Biochemist: The site on this ASCH domain-containing protein from Weeksella virosa mixes tyrosines and aliphatic side chains with acidic groups. How does a helical minibinder cover the greasy parts while accommodating the polar ones?

The target sequence is: MQTRNLLLPIKQEYYDQILAGTKKIETREVTYENMLTYCDADCDYIYTYDDGNIIPREYDTVTFMAKDREQMVVKVDKIKVFMLLDEETNKYEMKQDEYGLDYYPTVAEIHLAGIISK

The starting binder, 83 residues long, is: MSELDKNLLFLLFDFGIGLEQSDMSDEEKKEKLADQLEKLVNRFLSSEEEKERVKREGVEIINKMRAKRGKPPFDYEEIRKLR

The two are predicted to dock like this:
Amino acid sequence: MQTRNLLLPIKQEYYDQILAGTKKIETREVTYENMLTYCDADCDYIYTYDDGNIIPREYDTVTFMAKDREQMVVKVDKIKVFMLLDEETNKYEMKQDEYGLDYYPTVAEIHLAGIISK
Amino acid sequence: MSELDKNLLFLLFDFGIGLEQSDMSDEEKKEKLADQLEKLVNRFLSSEEEKERVKREGVEIINKMRAKRGKPPFDYEEIRKLR
Repeated sequence: MQTRNLLLPIKQEYYDQILAGTKKIETREVTYENMLTYCDADCDYIYTYDDGNIIPREYDTVTFMAKDREQMVVKVDKIKVFMLLDEETNKYEMKQDEYGLDYYPTVAEIHLAGIISK
Repeated sequence: MSELDKNLLFLLFDFGIGLEQSDMSDEEKKEKLADQLEKLVNRFLSSEEEKERVKREGVEIINKMRAKRGKPPFDYEEIRKLR
């Protein structure tokens, strides 16, 4: 069975925090450029659970690449993909992108387990 | 996938998922959908034929989401007339 690996560039400071064990969750904004990386999707649909939450694409490991650092392979505990709530209203906030089109801000949280290699 | 195809997929699905999770009425959702489709096609397309096709596809995508929740589909002609 082939291990499902996610290859991610990351800033040195966050790489160092993951290596030190002080950063346990890597968060990425989900956009048109990376939605196929984080979401269970195809060209026709983004799949959700029955409650409407987005089904994340599954990975076993993530490999972090940073400037002046060797690649670090870290085990993935889980990935969550969810739309952000406005803290003041407790409702999903619609925003506009740089082209004036509406969207709901969405993030992927990569919950990290142990380092496999570095 | 073209730049248009990626923008179409993300904006329609992200927007559609958020719209259907909201507490908006169906009338509010139709107005928002009409507005979003008009902005989308005018931003990326110039052919009226292609604009019409993409707006129909956008409504079909939203109706797939509604069907999963047991809701009746929106009528494209009604959406089109809002703009």

Structural biologist: Every structure we discuss, and every verdict on binding, is computed rather than measured. Each variant is compared with the template, the best design so far.

Biochemist: The binder's D14, on helix 1, lies against the target's Y104 and hydrogen-bonds to its backbone and to T106. Will the target be bound less tightly after D14N?

Structural biologist: No, far more tightly, the prediction says, so this becomes the template. N14 keeps the same contacts, while the binder's K39 now meets the target's G100. A neutral amide probably costs less to bury than a carboxylate.

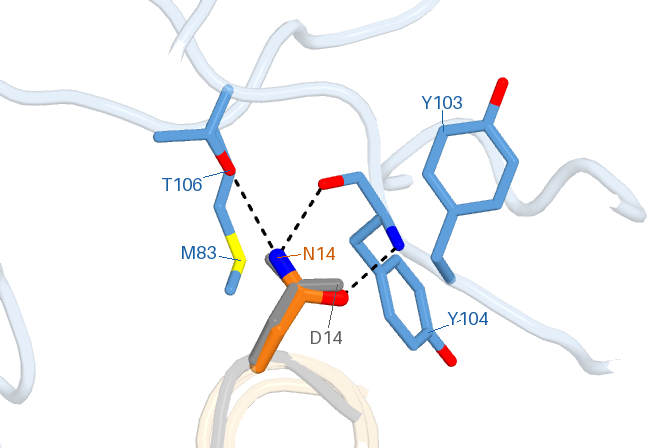
D14N with the target's M83, Y103, Y104 and T106; close-ups show old side chains in gray, new ones in orange and target residues in blue. These views use one predicted model apiece and draw its polar contacts as dashes; only those that persist from model to model count as bonds in the text.

Biochemist: The binder's F13 touches the target's D44, Y45 and I46, Q21 touches Y92, and I61, on helix 3, has no steady partner. Do F13L, Q21M and I61L together weaken or strengthen binding?

Structural biologist: They strengthen it in the model, and all are carried forward. L13 keeps Y45 and I46, M21 covers G52 and Y92, and L61 reaches Y45. Better nonpolar packing is plausible, but no single substitution can take the credit.

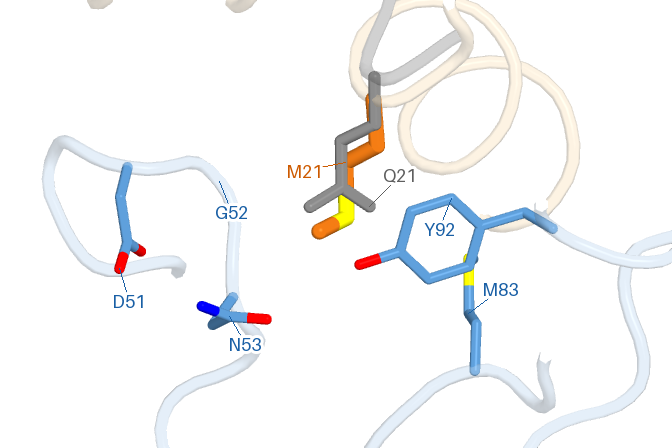
Q21M with the target's D51, G52, N53, M83 and Y92.

Biochemist: G18, in the binder's first helix, only grazes the target's M83 and Y104. After G18K, how well does it bind?

Structural biologist: Much less well, by prediction. Lysine contacts both and hydrogen-bonds to the target's Y92, but the binder's M21 loses Y92 and its D23 loses a salt bridge to K91. The long side chain seems to displace its neighbors.

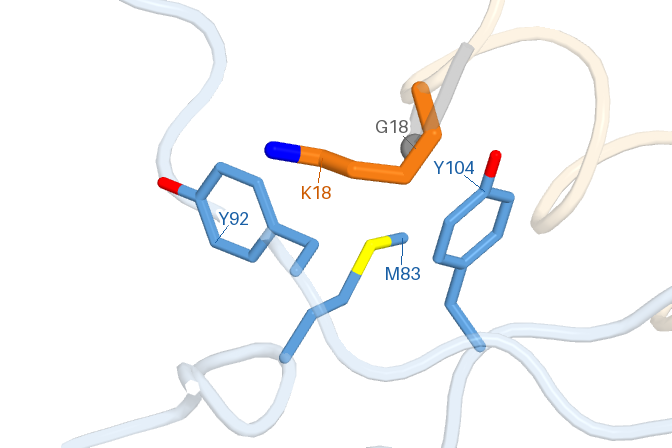
G18K with the target's M83, Y92 and Y104.

Biochemist: Assess whether L13F, N14P and L61F damage binding. The binder's L13 rests on the target's Y45 and I46, N14 bonds to Y104 and T106, and L61 touches Y45.

Structural biologist: They do; predicted binding suffers badly. F13 contacts M35 and I46, F61 shifts to D44, and P14 touches Y103 without the hydrogen bonds. Proline also disrupts helices, so I suspect it, though it isn't isolated here.

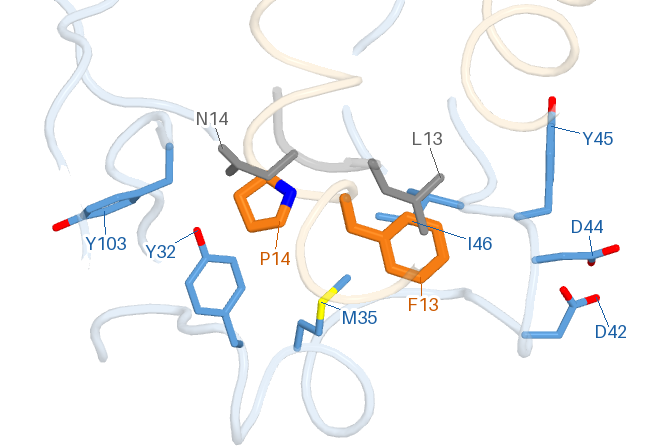
L13F and N14P with the target's Y32, M35, D42, D44, Y45, I46 and Y103.

Biochemist: The binder's L9 sits against the target's M35, C43 and D44. Will the target be held less tightly after L9W?

Structural biologist: No, about equally tightly in the model, so the template stays. Tryptophan only brushes C43, while the binder's L13 picks up D44. Those leucine contacts appear dispensable.

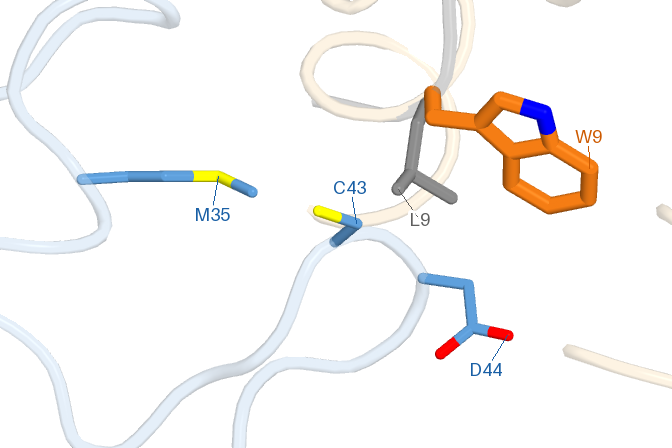
L9W with the target's M35, C43 and D44.

Biochemist: On the binder's helix 2, K39 hydrogen-bonds to the target's G100 backbone and pairs with D102, while R43 touches Y99 and L101. On helix 3, K64 touches Y45. Do K39A, R43I and K64M weaken or strengthen binding?

Structural biologist: They are predicted to weaken it greatly. I43 keeps both partners, but A39 merely skims L101 and M64 has no steady contact. Losing K39's polar interactions may matter, as may stripping positive charges beside an acidic surface.

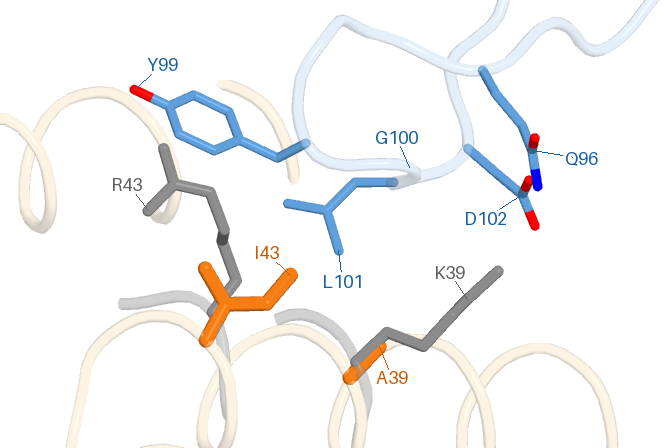
K39A and R43I with the target's Q96, Y99, G100, L101 and D102.

Biochemist: The binder's E3 is near the target's like-charged E33, L11 contacts L101, and F15 contacts D102. After E3L, L11V and F15K, how well does it bind?

Structural biologist: Probably far less well. No reliable binding arrangement emerges, so there are no contacts to interpret. Shrinking L11 and charging position 15 could spoil the helix's hydrophobic face, but that is conjecture.

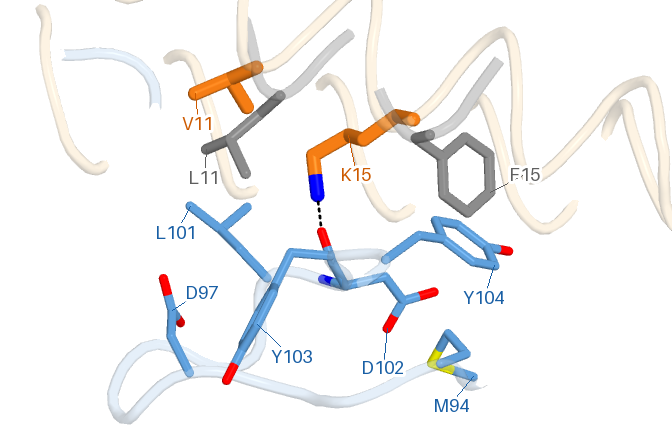
F15K and L11V with the target's M94, D97, L101, D102, Y103 and Y104.

Biochemist: Assess whether L61V damages binding, given that the binder's L61 leans on the target's Y45.

Structural biologist: It does, severely, in the prediction. Valine makes no steady contact, and elsewhere the binder's L11 loses L101 and its K39 loses the D102 salt bridge. Like the original isoleucine, valine branches close to the backbone, and it seems unable to reach Y45.

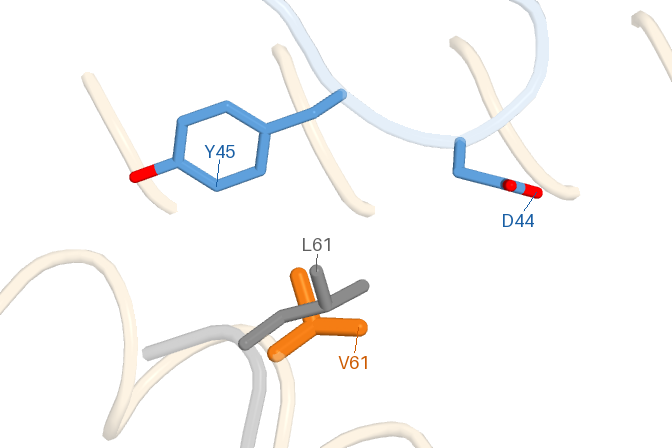
L61V with the target's D44 and Y45.

Biochemist: Back to the binder's G18, just within reach of the target's M83 and Y104. Will binding be looser after G18R?

Structural biologist: Yes, much looser, as modelled. Arginine, like lysine, contacts both and hydrogen-bonds to Y92, and again the M21–Y92 contact and D23–K91 salt bridge vanish. Apparently the new contacts don't repay that disturbance.

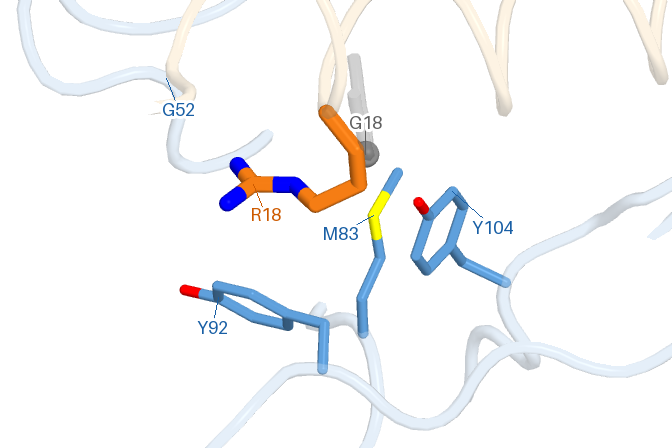
G18R with the target's G52, M83, Y92 and Y104.

Biochemist: The binder's N14 bonds to the target's Y104 and T106, its K32 touches M94, and its L40 touches L101. Do N14P, K32Y and L40I weaken or strengthen binding?

Structural biologist: They weaken predicted binding sharply, and the binder cannot be placed with confidence. Proline at 14 is again a suspect, though again it has company.

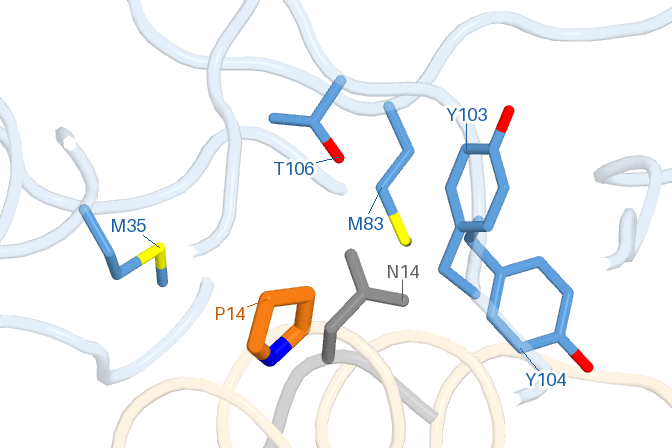
N14P with the target's M35, M83, Y103, Y104 and T106.

Biochemist: The binder's K39 engages the target's G100 and D102. After K39R alone, how well does it bind?

Structural biologist: Probably about as well as before, and lysine stays. Arginine retains the backbone hydrogen bond and the salt bridge, suggesting that either long cation serves.

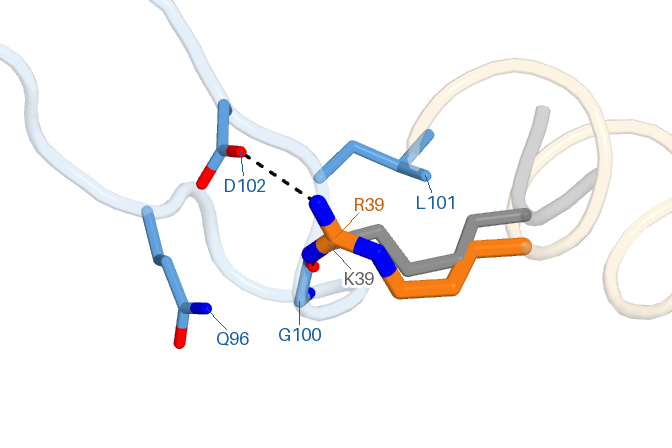
K39R with the target's Q96, G100, L101 and D102.

Biochemist: The binder's F15 touches the target's D102, I17 nestles among I46, T48, I54 and M83, and the loop residue D23 pairs with K91. Assess whether F15Y, I17G and D23T damage binding.

Structural biologist: They do; computed binding falls steeply, with no trustworthy complex. Glycine would remove I17's packing and loosen the helix, and threonine cannot form a salt bridge, but I can't apportion the blame.

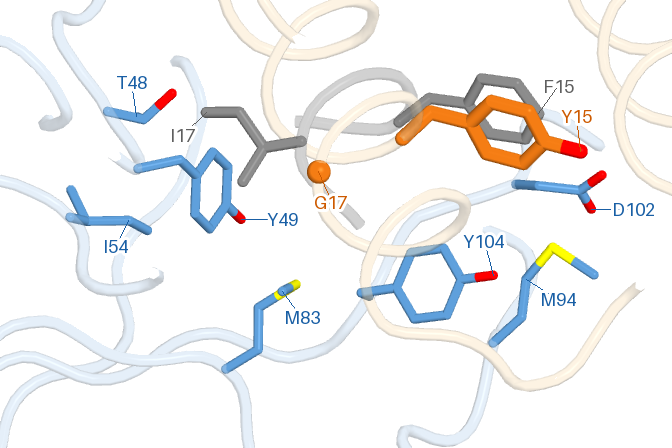
I17G and F15Y with the target's T48, Y49, I54, M83, M94, D102 and Y104.

Biochemist: F44, on the binder's helix 2, contacts the target's L101. Will the target be bound less tightly after F44H?

Structural biologist: No, about equally tightly by prediction, and the template is unchanged. Histidine finds no steady partner, so the phenylalanine's contact probably contributes little.

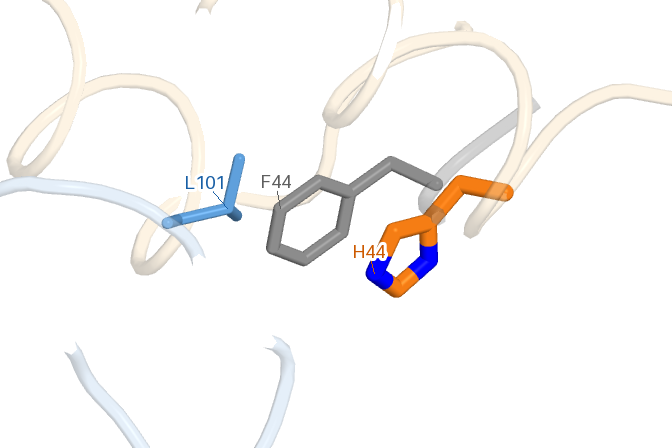
F44H with the target's L101.

Biochemist: N7, early in the binder's helix 1, lies against the target's Y32. Does N7Y weaken or strengthen binding?

Structural biologist: It strengthens predicted binding, giving a new template. Y7 contacts both Y32 and Y99 and hydrogen-bonds to D97. Tyrosine seems suited to this spot, offering a ring to the aromatics and a hydroxyl to the acid.

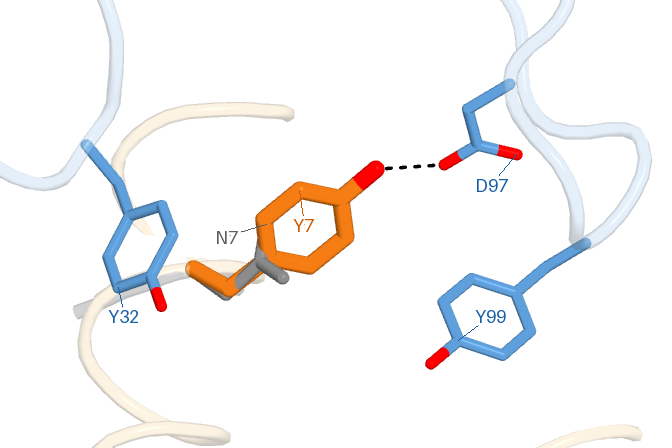
N7Y with the target's Y32, D97 and Y99.

Biochemist: The binder's loop residue S22 hardly touches the target's Y104. After S22W, how well does it bind?

Structural biologist: Probably far less well. Tryptophan lies against Y92 and Y104 and hydrogen-bonds to the Y92 backbone, while the binder's K32 loses M94 and its K68 loses a salt bridge to D50. Bulk may shift the binder, though these contacts don't fully explain so large a drop.

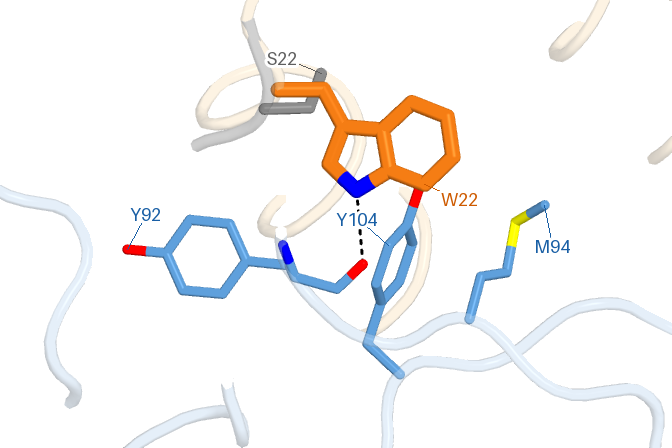
S22W with the target's Y92, M94 and Y104.

Biochemist: The binder's Y7 engages the target's Y32, D97 and Y99, S22 grazes Y104, and R43 touches Y99. Assess whether Y7N, S22E and R43E damage binding.

Structural biologist: They do; binding suffers in the model. E22 hydrogen-bonds to Y104 and E43 keeps Y99, but N7 retains only a faint touch on Y32. That fits tyrosine's earlier benefit, though the added negative charges could also contribute.

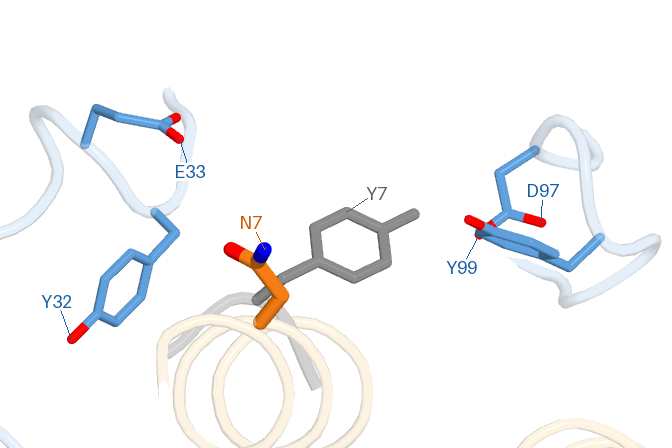
Y7N with the target's Y32, E33, D97 and Y99.

Biochemist: Which design is best overall?

Structural biologist: The template carrying N7Y, F13L, D14N, Q21M and I61L. It has a confidently modelled interface and is predicted to bind far better than the starting design.

Its sequence is: MSELDKYLLFLLLNFGIGLEMSDMSDEEKKEKLADQLEKLVNRFLSSEEEKERVKREGVELINKMRAKRGKPPFDYEEIRKLR

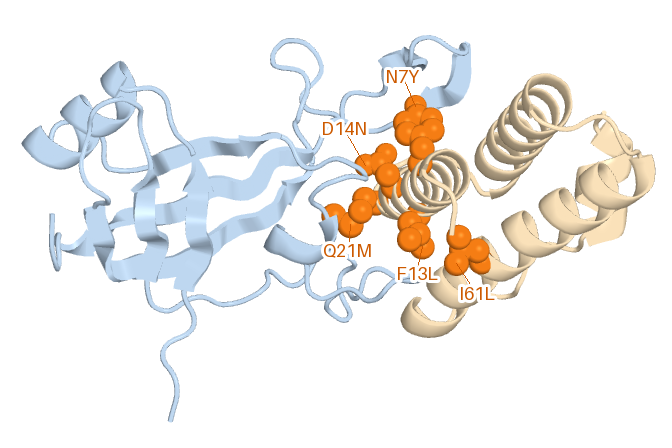
The final complex, with the target in pale blue, the binder in pale orange and side chains that differ from the start as orange spheres.

Biochemist: So what does this target want from a binder?

Structural biologist: The predictions favor a largely hydrophobic helix 1 with well-placed hydrogen bonds. The clearest preferences are neutral asparagine at binder position 14, facing the target's Y104 and T106, tyrosine at 7, spanning Y32, Y99 and D97, and leucine at 61, reaching Y45. The binder's F10, L11, L13, F15, I17 and M21 supply packing, although their individual worth is untested. Lysine or arginine at 39 suits the target's G100 backbone and D102, and the binder's D23 and K68 pair with K91 and D50. Positions 9 and 44 look more forgiving.

The predictions argue against long cations in place of G18, tryptophan at 22, valine at 61 and aspartate at 14. Less certainly, they disfavor proline at 14, glycine at 17 and removing the basic side chains that face the target.